Designing a nanobody against a Rothia tail assembly chaperone

The target is a tail assembly chaperone from Rothia, or possibly one domain of it. The site is mostly helical, mixing hydrophobic and acidic side chains, and takes in a short loop and the C-terminal tail of the chain shown.

Target sequence: MSEKNYAFTRTSDKKAAGGAPVVKVKLRGKTWQVDPAALDDAELMEQLLAIDEGNPKGMFSAVESLLGAEAKQDVFETLRDPETGRVPMTLFTGFFTDMMNALNPNS

The starting binder, a 116-residue nanobody: QLQLVESGGGLVQAGGSLRLSCTASGSALYMGWFRQGPGKEREFVAYITVIGGSTYYADSVKGRFTISRDNAKNTLYLQMNSLKSEDTAVYYCAAFEFSNVFKSVWGKGTRVTVSS

Co-folded model of the target and the binder:
């Protein structure tokens, strides 16, 4: 089994609202906190279907649903190209894919 | 690649019951059922979140269909009760895998025909 780029660190010393453990995911030189209960979300699933059908607007909503609005802005600033000031779509989709893969309990 | 194989379709009389199965070759983030009736667009039927186990249903099947999952077998089920002629369709198992969440994976479908 090939080794993945991602680091996945689980901690149970801090809890999300509602008592579930928050998962820490290390990506792109930062640690992101994700409530695993956020994956239990019909709207997130609907947004993924929209992306599959060619509507990329759902990606931004999906990241907000997963991480919250403040963390979404932190993602943009983390991925922003300092020379152009733009956030490349390929880096954004790569970030989201890496985050989802890191949340796989069997990875 | 995640593989999905449906089974359990067939011919059943209105008011009857049928159970569909979908076996997955690996882990998925979300798993569910869609259907496409004759001359219609594909429509959502039911989904289950793998991590939380919460279930979601289209209004047209709520109270009659039950989605469930056997984690040990990586198998998704759809129990269909009180079947109506309007439920006639090809039923597709669908999933999002963790490693490629931007592309849904679909089975080949299993046909359900409800006779009046």
């Amino acid at each position: 089994m090939s080794e993945k780029n991602y680091a996945f660190t689980r901690t149970s010393d801090k809890k999300a609202a509602g008592g579930a453990p928050v998962v820490k995911v290390k990506l792109r030189g930062k640690t992101w906190q994700v409530d695993p209960a956020a994956l239990d979300d019909a709207e997130l699933m609907e947004q993924l279907l929209a992306i599959d059908e060619g509507n990329p607007k759902g990606m931004f909503s999906a990241v907000e649903s997963l991480l919250g609005a403040e963390a979404k802005q932190d993602v943009f600033e983390t991925l922003r190209d300092p020379e152009t000031g733009r956030v490349p779509m390929t880096l954004f989709t790569g970030f989201f894919t890496d985050m989802m893969n890191a949340l796989n309990p069997n990875s | 690649q995640l593989q999905l194989v449906e089974s359990g379709g067939g011919l059943v009389q209105a008011g009857g019951s049928l159970r569909l199965s979908c076996t997955a070759s690996g882990s998925a983030l979300y798993m569910g059922w869609f259907r496409q009736g004759p001359g219609k667009e594909r429509e959502f039927v039911a989904y289950i979140t793998v991590i939380g186990g919460s279930t979601y249903y289209a209004d047209s099947v709520k109270g009659r269909f039950t989605i469930s999952r056997d984690n040990a077998k990586n198998t998704l089920y759809l129990q269909m009760n009180s079947l109506k002629s309007e439920d006639t369709a090809v039923y597709y198992c669908a999933a999002f895998e963790f490693s490629n969440v931007f592309k849904s994976v679909w089975g080949k479908g299993t046909r359900v025909t409800v006779s009046s």

All structures and binding outcomes here are computed predictions, and none comes from an assay. Residues are numbered sequentially along each chain, not by an antibody scheme. Each variant is made from, and compared with, the best design so far, called the reference. The first reference is the starting nanobody, which cannot be placed reliably on the target.

1. For the G52P/F98L variant, predicted binding is worse. Proline restricts the backbone at binder position 52, and leucine replaces an aromatic ring at 98. Neither this variant nor the reference has a trustworthy pose, so contacts cannot explain the decline. Both mutations are dropped.

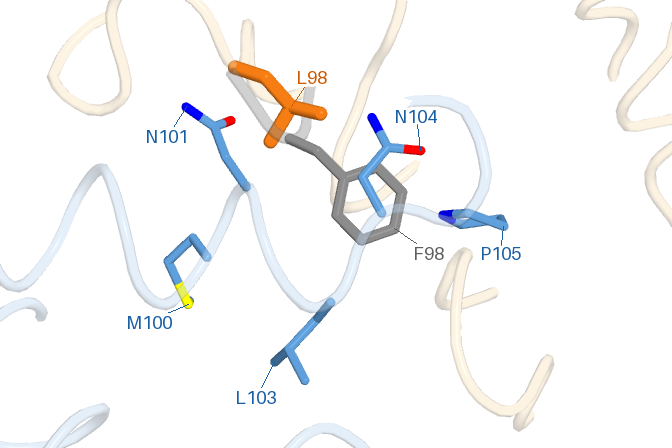
Binder mutation F98L near target Met100, Leu103 and Pro105, with the old side chain gray, the new one orange and target residues blue. Here and below, any dashes link polar atoms that lie close in one sampled model; a bond that most other predictions lack is treated as absent in the text.

2. S27H/S54A weakens predicted affinity for the target. One binder serine becomes a bulkier histidine and the other loses its hydroxyl. The placement is still uncertain, leaving no structural basis for blaming either, and the starting design remains the reference.

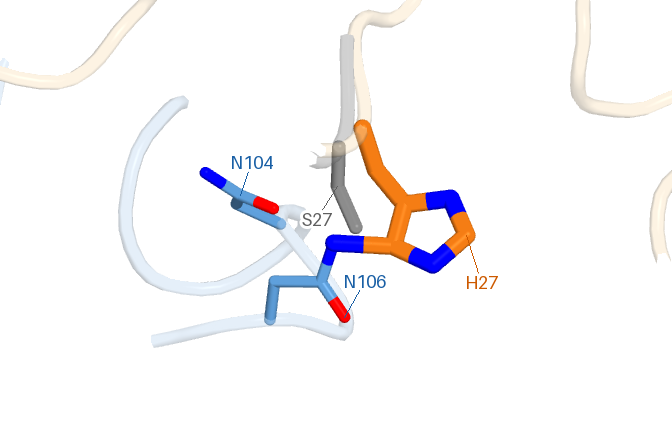
Binder mutation S27H with target Asn104 and Asn106.

3. After F96L/S104R, modelled binding moves upward, and a defined pose appears. Binder Leu96 rests against target Leu48 and Leu49. Binder Arg104 also lies against target Leu49, forms salt bridges with Asp52 and Glu53, and hydrogen-bonds to Tyr6, with a backbone hydrogen bond to Asp52 as well. An aliphatic side chain and a long cation plausibly suit a helix that presents leucines beside carboxylates, though their contributions cannot be separated. Both are carried forward.

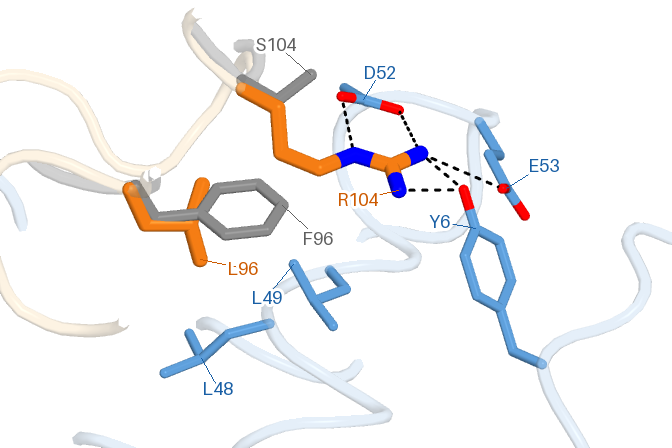
Binder mutations F96L/S104R with target Tyr6, Leu48, Leu49, Asp52 and Glu53, the old binder superposed on the new pose.

4. With K103R/R104S present, the binder's hold is expected to loosen greatly. In the reference, binder Lys103 lies against target Asp52, while binder Arg104 pairs with target Asp52 and Glu53. The variant has no dependable pose. Losing the salt bridges is a likely cause, and an arginine one position earlier apparently cannot stand in. The reference is kept.

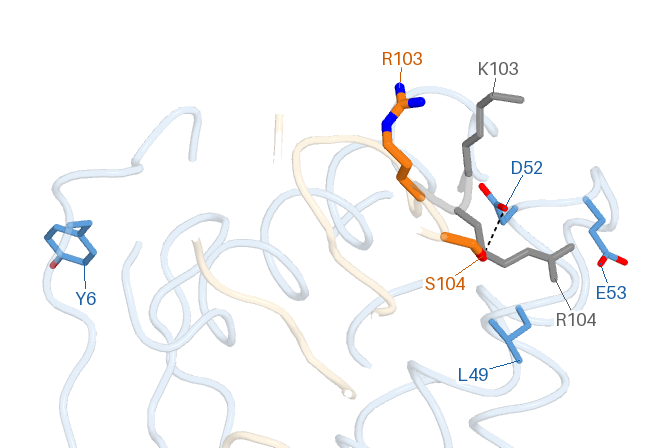
Binder mutations K103R/R104S with target Tyr6, Leu49, Asp52 and Glu53.

5. V101P/F102L is predicted to be highly beneficial for binding. Binder Pro101 keeps the valine's contacts with target Phe96 and Met100 and adds Thr97. Binder Leu102 keeps the phenylalanine's contacts with target Ile51, Met59, Thr93 and Phe96 and also reaches Thr97, although a main-chain hydrogen bond to Asp52 goes. Elsewhere, binder Tyr30 meets target Leu39, and binder Arg104 gains packing against target Asp52 and a hydrogen bond to the Leu49 backbone. A stiffer loop carrying a smaller hydrophobe may seat the whole nanobody better. The pair enters the reference.

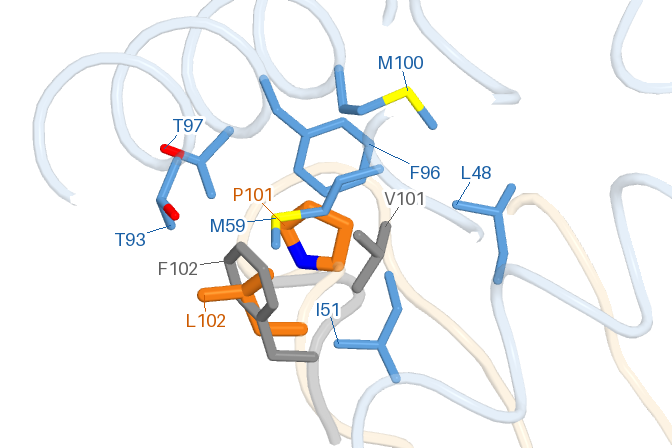
Binder mutations V101P/F102L with target Ile51, Met59, Thr93, Phe96, Thr97 and Met100.

6. The I51Y variant, set against the reference, is predicted to bind worse. Binder Ile51 contacts target Leu39, whereas the tyrosine lies against Pro36. Binder Leu102 gains a main-chain hydrogen bond to target Asp52, but binder Tyr30 and Arg104 lose their packing against target Leu39 and Asp52, respectively. The larger ring may nudge the interface out of its better seating. Isoleucine stays.

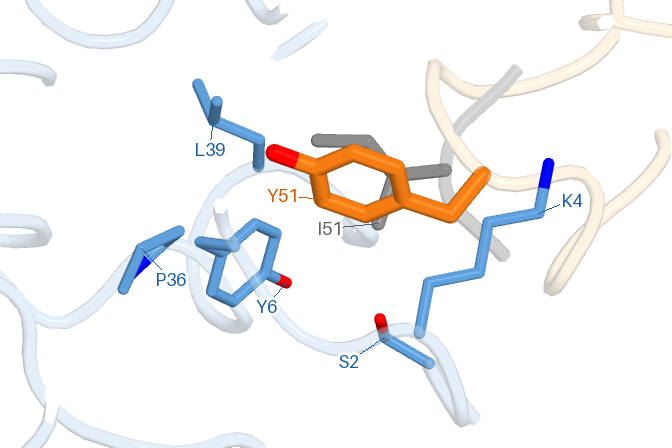
Binder mutation I51Y with target Ser2, Lys4, Tyr6, Pro36 and Leu39.

7. For L102I/K103R, the computed interface binds much worse. Binder Ile102 loses target Thr93 while keeping the leucine's other partners, and binder Arg103 only grazes target Asp52, where the lysine was in firm contact. Binder Phe98 also trades its packing against target Leu103 and Asn104 for Phe96, among other shifts. Branching close to the backbone might disturb this loop, but either mutation could be responsible. Neither is retained.

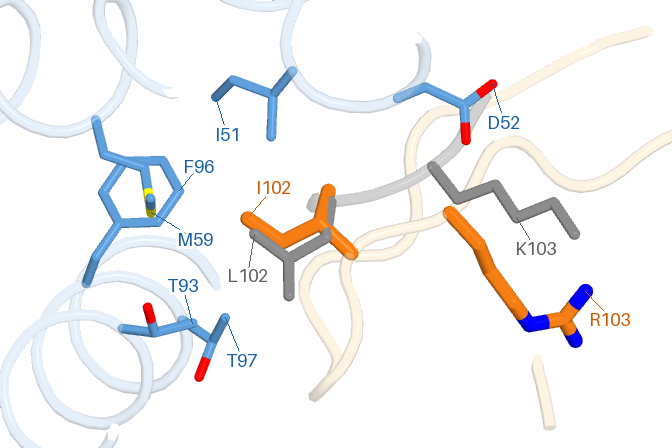
Binder mutations L102I/K103R with target Ile51, Asp52, Met59, Thr93, Phe96 and Thr97.

8. L29I improves predicted affinity for the target. Binder Ile29 touches target Leu39 and Met100, just as the leucine does, and binder Leu96 loses its contact with target Leu48. The contacts do not explain the gain, though isoleucine may simply match this hydrophobic surface better in shape. The variant becomes the reference.

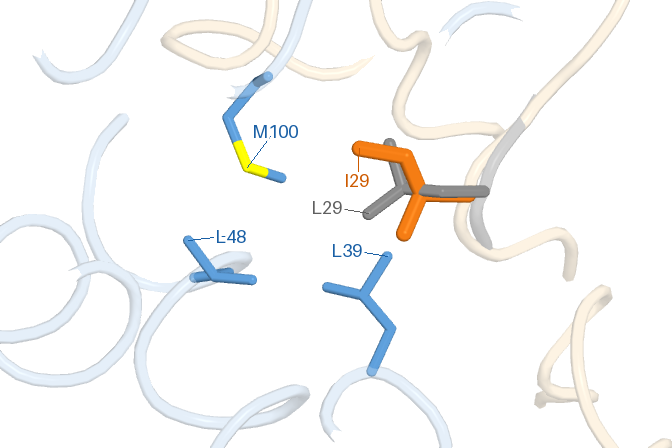
Binder mutation L29I with target Leu39, Leu48 and Met100.

9. After I51Y/L102V, modelled binding moves sharply downward. Binder Ile51 sits against target Pro36 in the current reference, and tyrosine adds Leu39 and a hydrogen bond to the Leu103 backbone. Binder Val102, however, keeps only target Ile51 and Phe96, giving up Met59, Thr93 and Thr97. Binder Arg104 also loses its bond to the target Leu49 backbone. Valine seems too short, although tyrosine was unfavorable alone in variant 6 and may share the blame. Both are discarded.

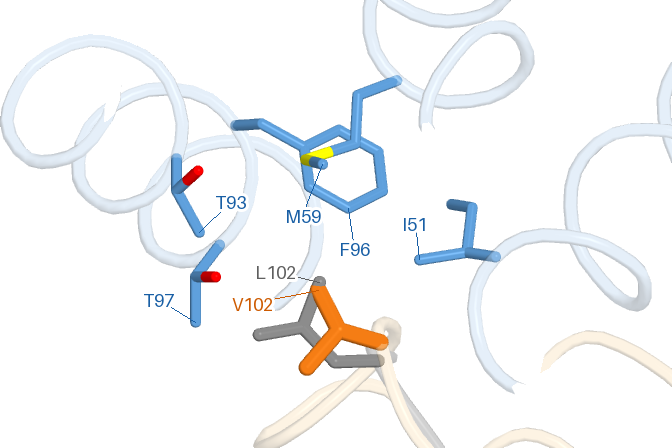
Binder mutation L102V with target Ile51, Met59, Thr93, Phe96 and Thr97.

10. With F98E, the binder's hold is expected to loosen severely. Binder Phe98 nestles among target Met100, Leu103, Asn104 and Pro105, where the helix runs into the tail, and makes a main-chain hydrogen bond with Asn101. With glutamate the nanobody no longer has a clear position. A carboxylate is probably costly to bury here and cannot replace the ring's broad nonpolar face. Phenylalanine stays.

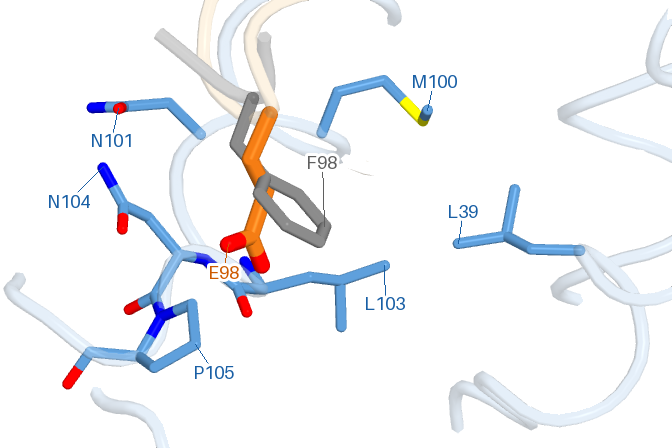
Binder mutation F98E, superposed on the earlier design's pose, with target Met100, Asn101, Leu103, Asn104 and Pro105.

11. Y56F is predicted to be about neutral for binding. Either ring at binder position 56 lies against target Ala42 and Met45, and binder Leu96 regains target Leu48 in the variant. The hydroxyl appears to contribute little on this nonpolar patch. With no clear gain, the reference keeps tyrosine.

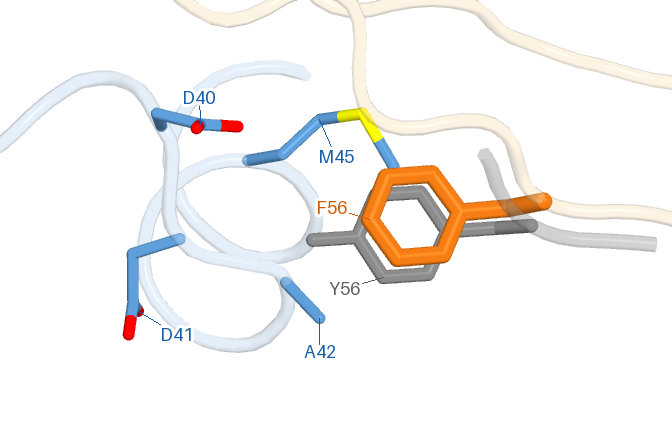
Binder mutation Y56F with target Asp40, Asp41, Ala42 and Met45.

12. The L96A variant, compared with the reference, is computed to bind far worse. Binder Leu96 contacts target Leu49, while alanine makes no consistent contact. Binder Tyr30 shifts too, gaining target Leu49 but losing Leu48 and its hydrogen bond to the Leu39 backbone, and binder Leu102 loses target Thr97. New contacts from binder Ile29 and Tyr47 do not compensate. The leucine probably supports its neighbors as well as touching the target, and it is retained.

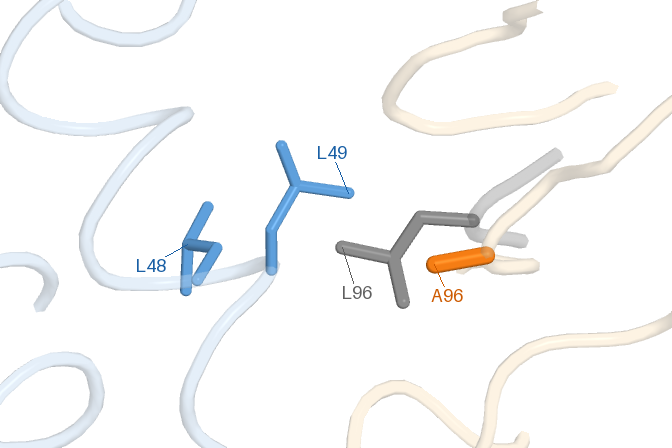
Binder mutation L96A with target Leu48 and Leu49.

13. For Y30D/S99H, predicted binding is much worse. Binder Tyr30 lies across target Leu39, Met45 and Leu48 and hydrogen-bonds to the Leu39 backbone, whereas binder Ser99 only brushes target Asn101 and Asn104. The variant cannot be placed with confidence. A short, charged aspartate facing hydrophobic residues is the likelier culprit, though histidine is not tested alone. The reference stands.

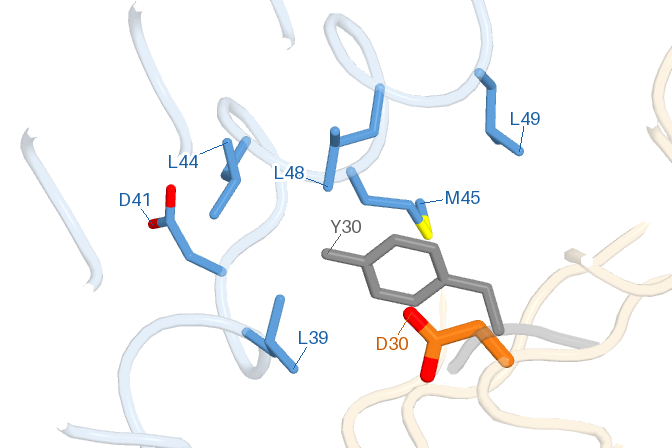
Binder mutation Y30D, superposed on the earlier design's pose, with target Leu39, Asp41, Met45 and Leu48.

14. Y56W/F98M greatly weakens predicted affinity. Binder Trp56 keeps target Ala42 and Met45 and adds Asp41. Binder Met98 still reaches target Leu103 and Asn104 but loses Met100, Pro105 and the main-chain bond with Asn101. Binder Ser27 also lets go of target Pro105 and Asn106. The losses cluster around the target's tail, suggesting that flexible methionine holds it less well than a ring, though tryptophan may contribute. Neither is kept.

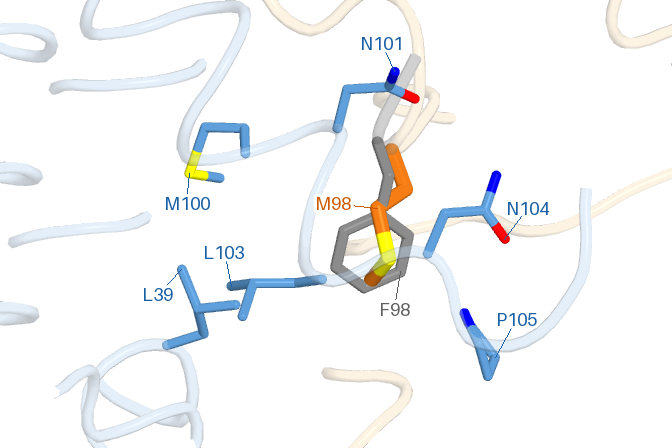
Binder mutation F98M with target Met100, Asn101, Leu103, Asn104 and Pro105.

15. After S54E/F98T, modelled binding falls steeply, and the pose becomes uncertain. Binder Ser54 hydrogen-bonds to target Asp40 in the reference, so glutamate would bring like charges together. Threonine at binder position 98 is probably too small to span target Met100, Leu103, Asn104 and Pro105 as phenylalanine does. Either could account for the loss, and both are dropped.

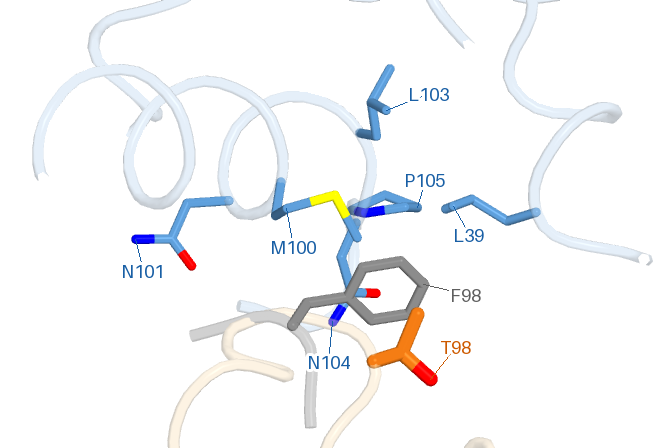
Binder mutation F98T with target Met100, Leu103, Asn104 and Pro105.

16. With Y30R in place, the binder's hold is expected to loosen drastically. The binder tyrosine's contacts with target Leu39, Met45 and Leu48 give way to a complex with no reliable arrangement. Although the site carries several acids, this patch is hydrophobic. Taken with variant 13, the result suggests that neither charge can replace the ring, which stays in the reference.

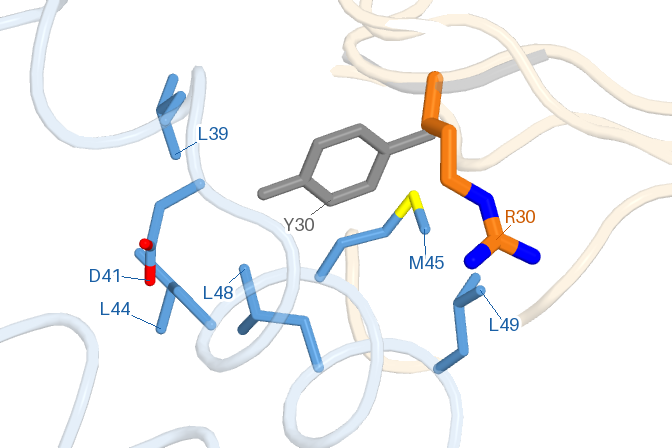
Binder mutation Y30R, superposed on the earlier design's pose, with target Leu39, Met45 and Leu48.

17. S54N/R104H is predicted to be strongly detrimental to binding. Binder Asn54 preserves the serine's hydrogen bond to target Asp40. Binder His104 still touches target Leu49 and hydrogen-bonds to Asp52, but the salt bridges with Asp52 and Glu53 are gone, as is the bond to the Leu49 backbone. Histidine is shorter than arginine and mostly uncharged, making it the more probable cause. The reference is unchanged.

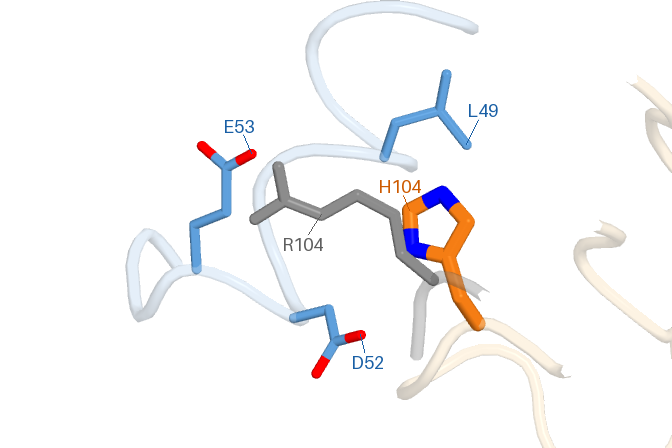
Binder mutation R104H with target Leu49, Asp52 and Glu53.

18. The I51A/L102V variant, weighed against the reference, has worse predicted binding. Binder Ala51 loses target Pro36 and finds no lasting partner. Binder Val102 again keeps target Ile51 and Phe96 but misses Met59, Thr93 and Thr97, while binder Leu96 regains target Leu48. The penalty is smaller than in variant 9, which shares the valine and the reference, so alanine appears better tolerated than tyrosine at binder position 51 in this setting. Neither mutation is adopted.

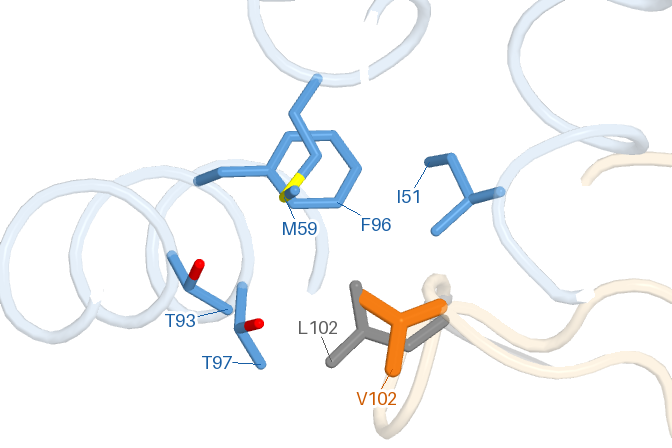
Binder mutation L102V with target Ile51, Met59, Thr93, Phe96 and Thr97.

19. For S99L/R104S, the modelled interface binds far worse. Binder Leu99, like the serine, only skims target Asn101 and Asn104. Binder Ser104 scarcely reaches target Leu49 and Asp52 and makes none of the arginine's salt bridges or hydrogen bonds. As in variants 4 and 17, removing the long cation is the likeliest explanation, and the variant is set aside.

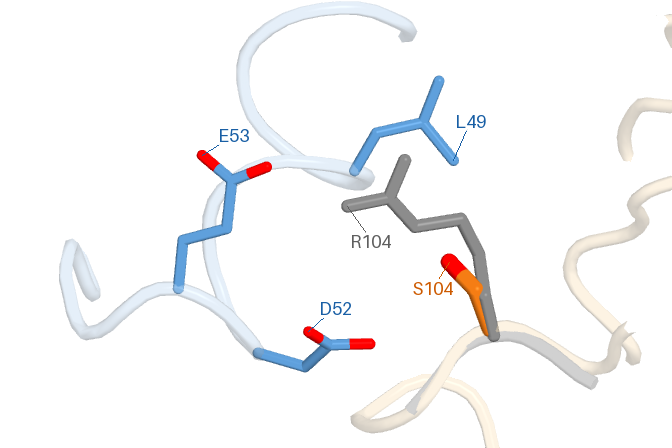
Binder mutation R104S with target Leu49, Asp52 and Glu53.

The best design overall is variant 8, which carries L29I/F96L/V101P/F102L/S104R. It is predicted to bind far better than the starting nanobody, and its interface is modelled with confidence.

Final sequence: QLQLVESGGGLVQAGGSLRLSCTASGSAIYMGWFRQGPGKEREFVAYITVIGGSTYYADSVKGRFTISRDNAKNTLYLQMNSLKSEDTAVYYCAALEFSNPLKRVWGKGTRVTVSS

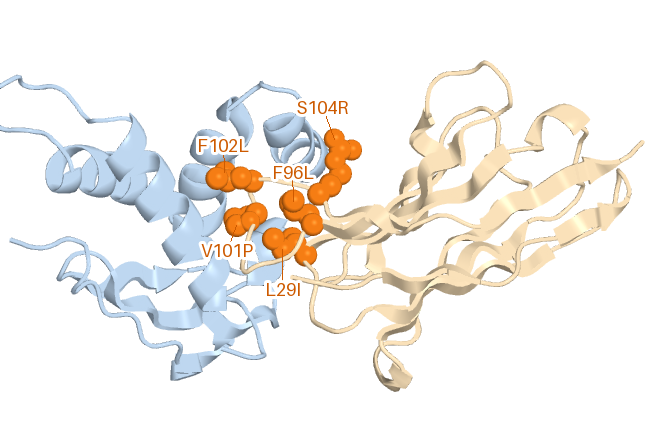
The whole final complex, with the target pale blue, the binder pale orange and side chains that differ from the start as orange spheres.

The predictions favor a binder that covers the target's hydrophobic helical surface with closely fitting side chains and offers a positive charge to target Asp52 and Glu53. Arginine at binder position 104 supplies that charge, and every variant that removes it fares far worse, although each also carries a second mutation. Aromatic rings are favored at two places: binder Tyr30 over target Leu39, Met45 and Leu48, and binder Phe98 against target Met100 and the start of the tail.

Among the aliphatic positions, the predictions are sensitive to shape as well as size. They favor binder Ile29 against target Leu39 and Met100, and binder Leu96 against target Leu49. They also favor binder Pro101 and Leu102, introduced together, over the surface formed by target Ile51, Met59, Thr93, Phe96, Thr97 and Met100. Binder position 56 takes tyrosine or phenylalanine about equally well, and binder Thr49 and Ser54 provide hydrogen bonds to target Asp40, though their importance is not isolated.

On the binder, the predictions argue against a charge at position 30, glutamate at 98, alanine at 96 and tyrosine at 51. Less directly, the paired mutations argue against other nonaromatic residues at 98, a beta-branched residue at 102 and a shorter, uncharged one at 104.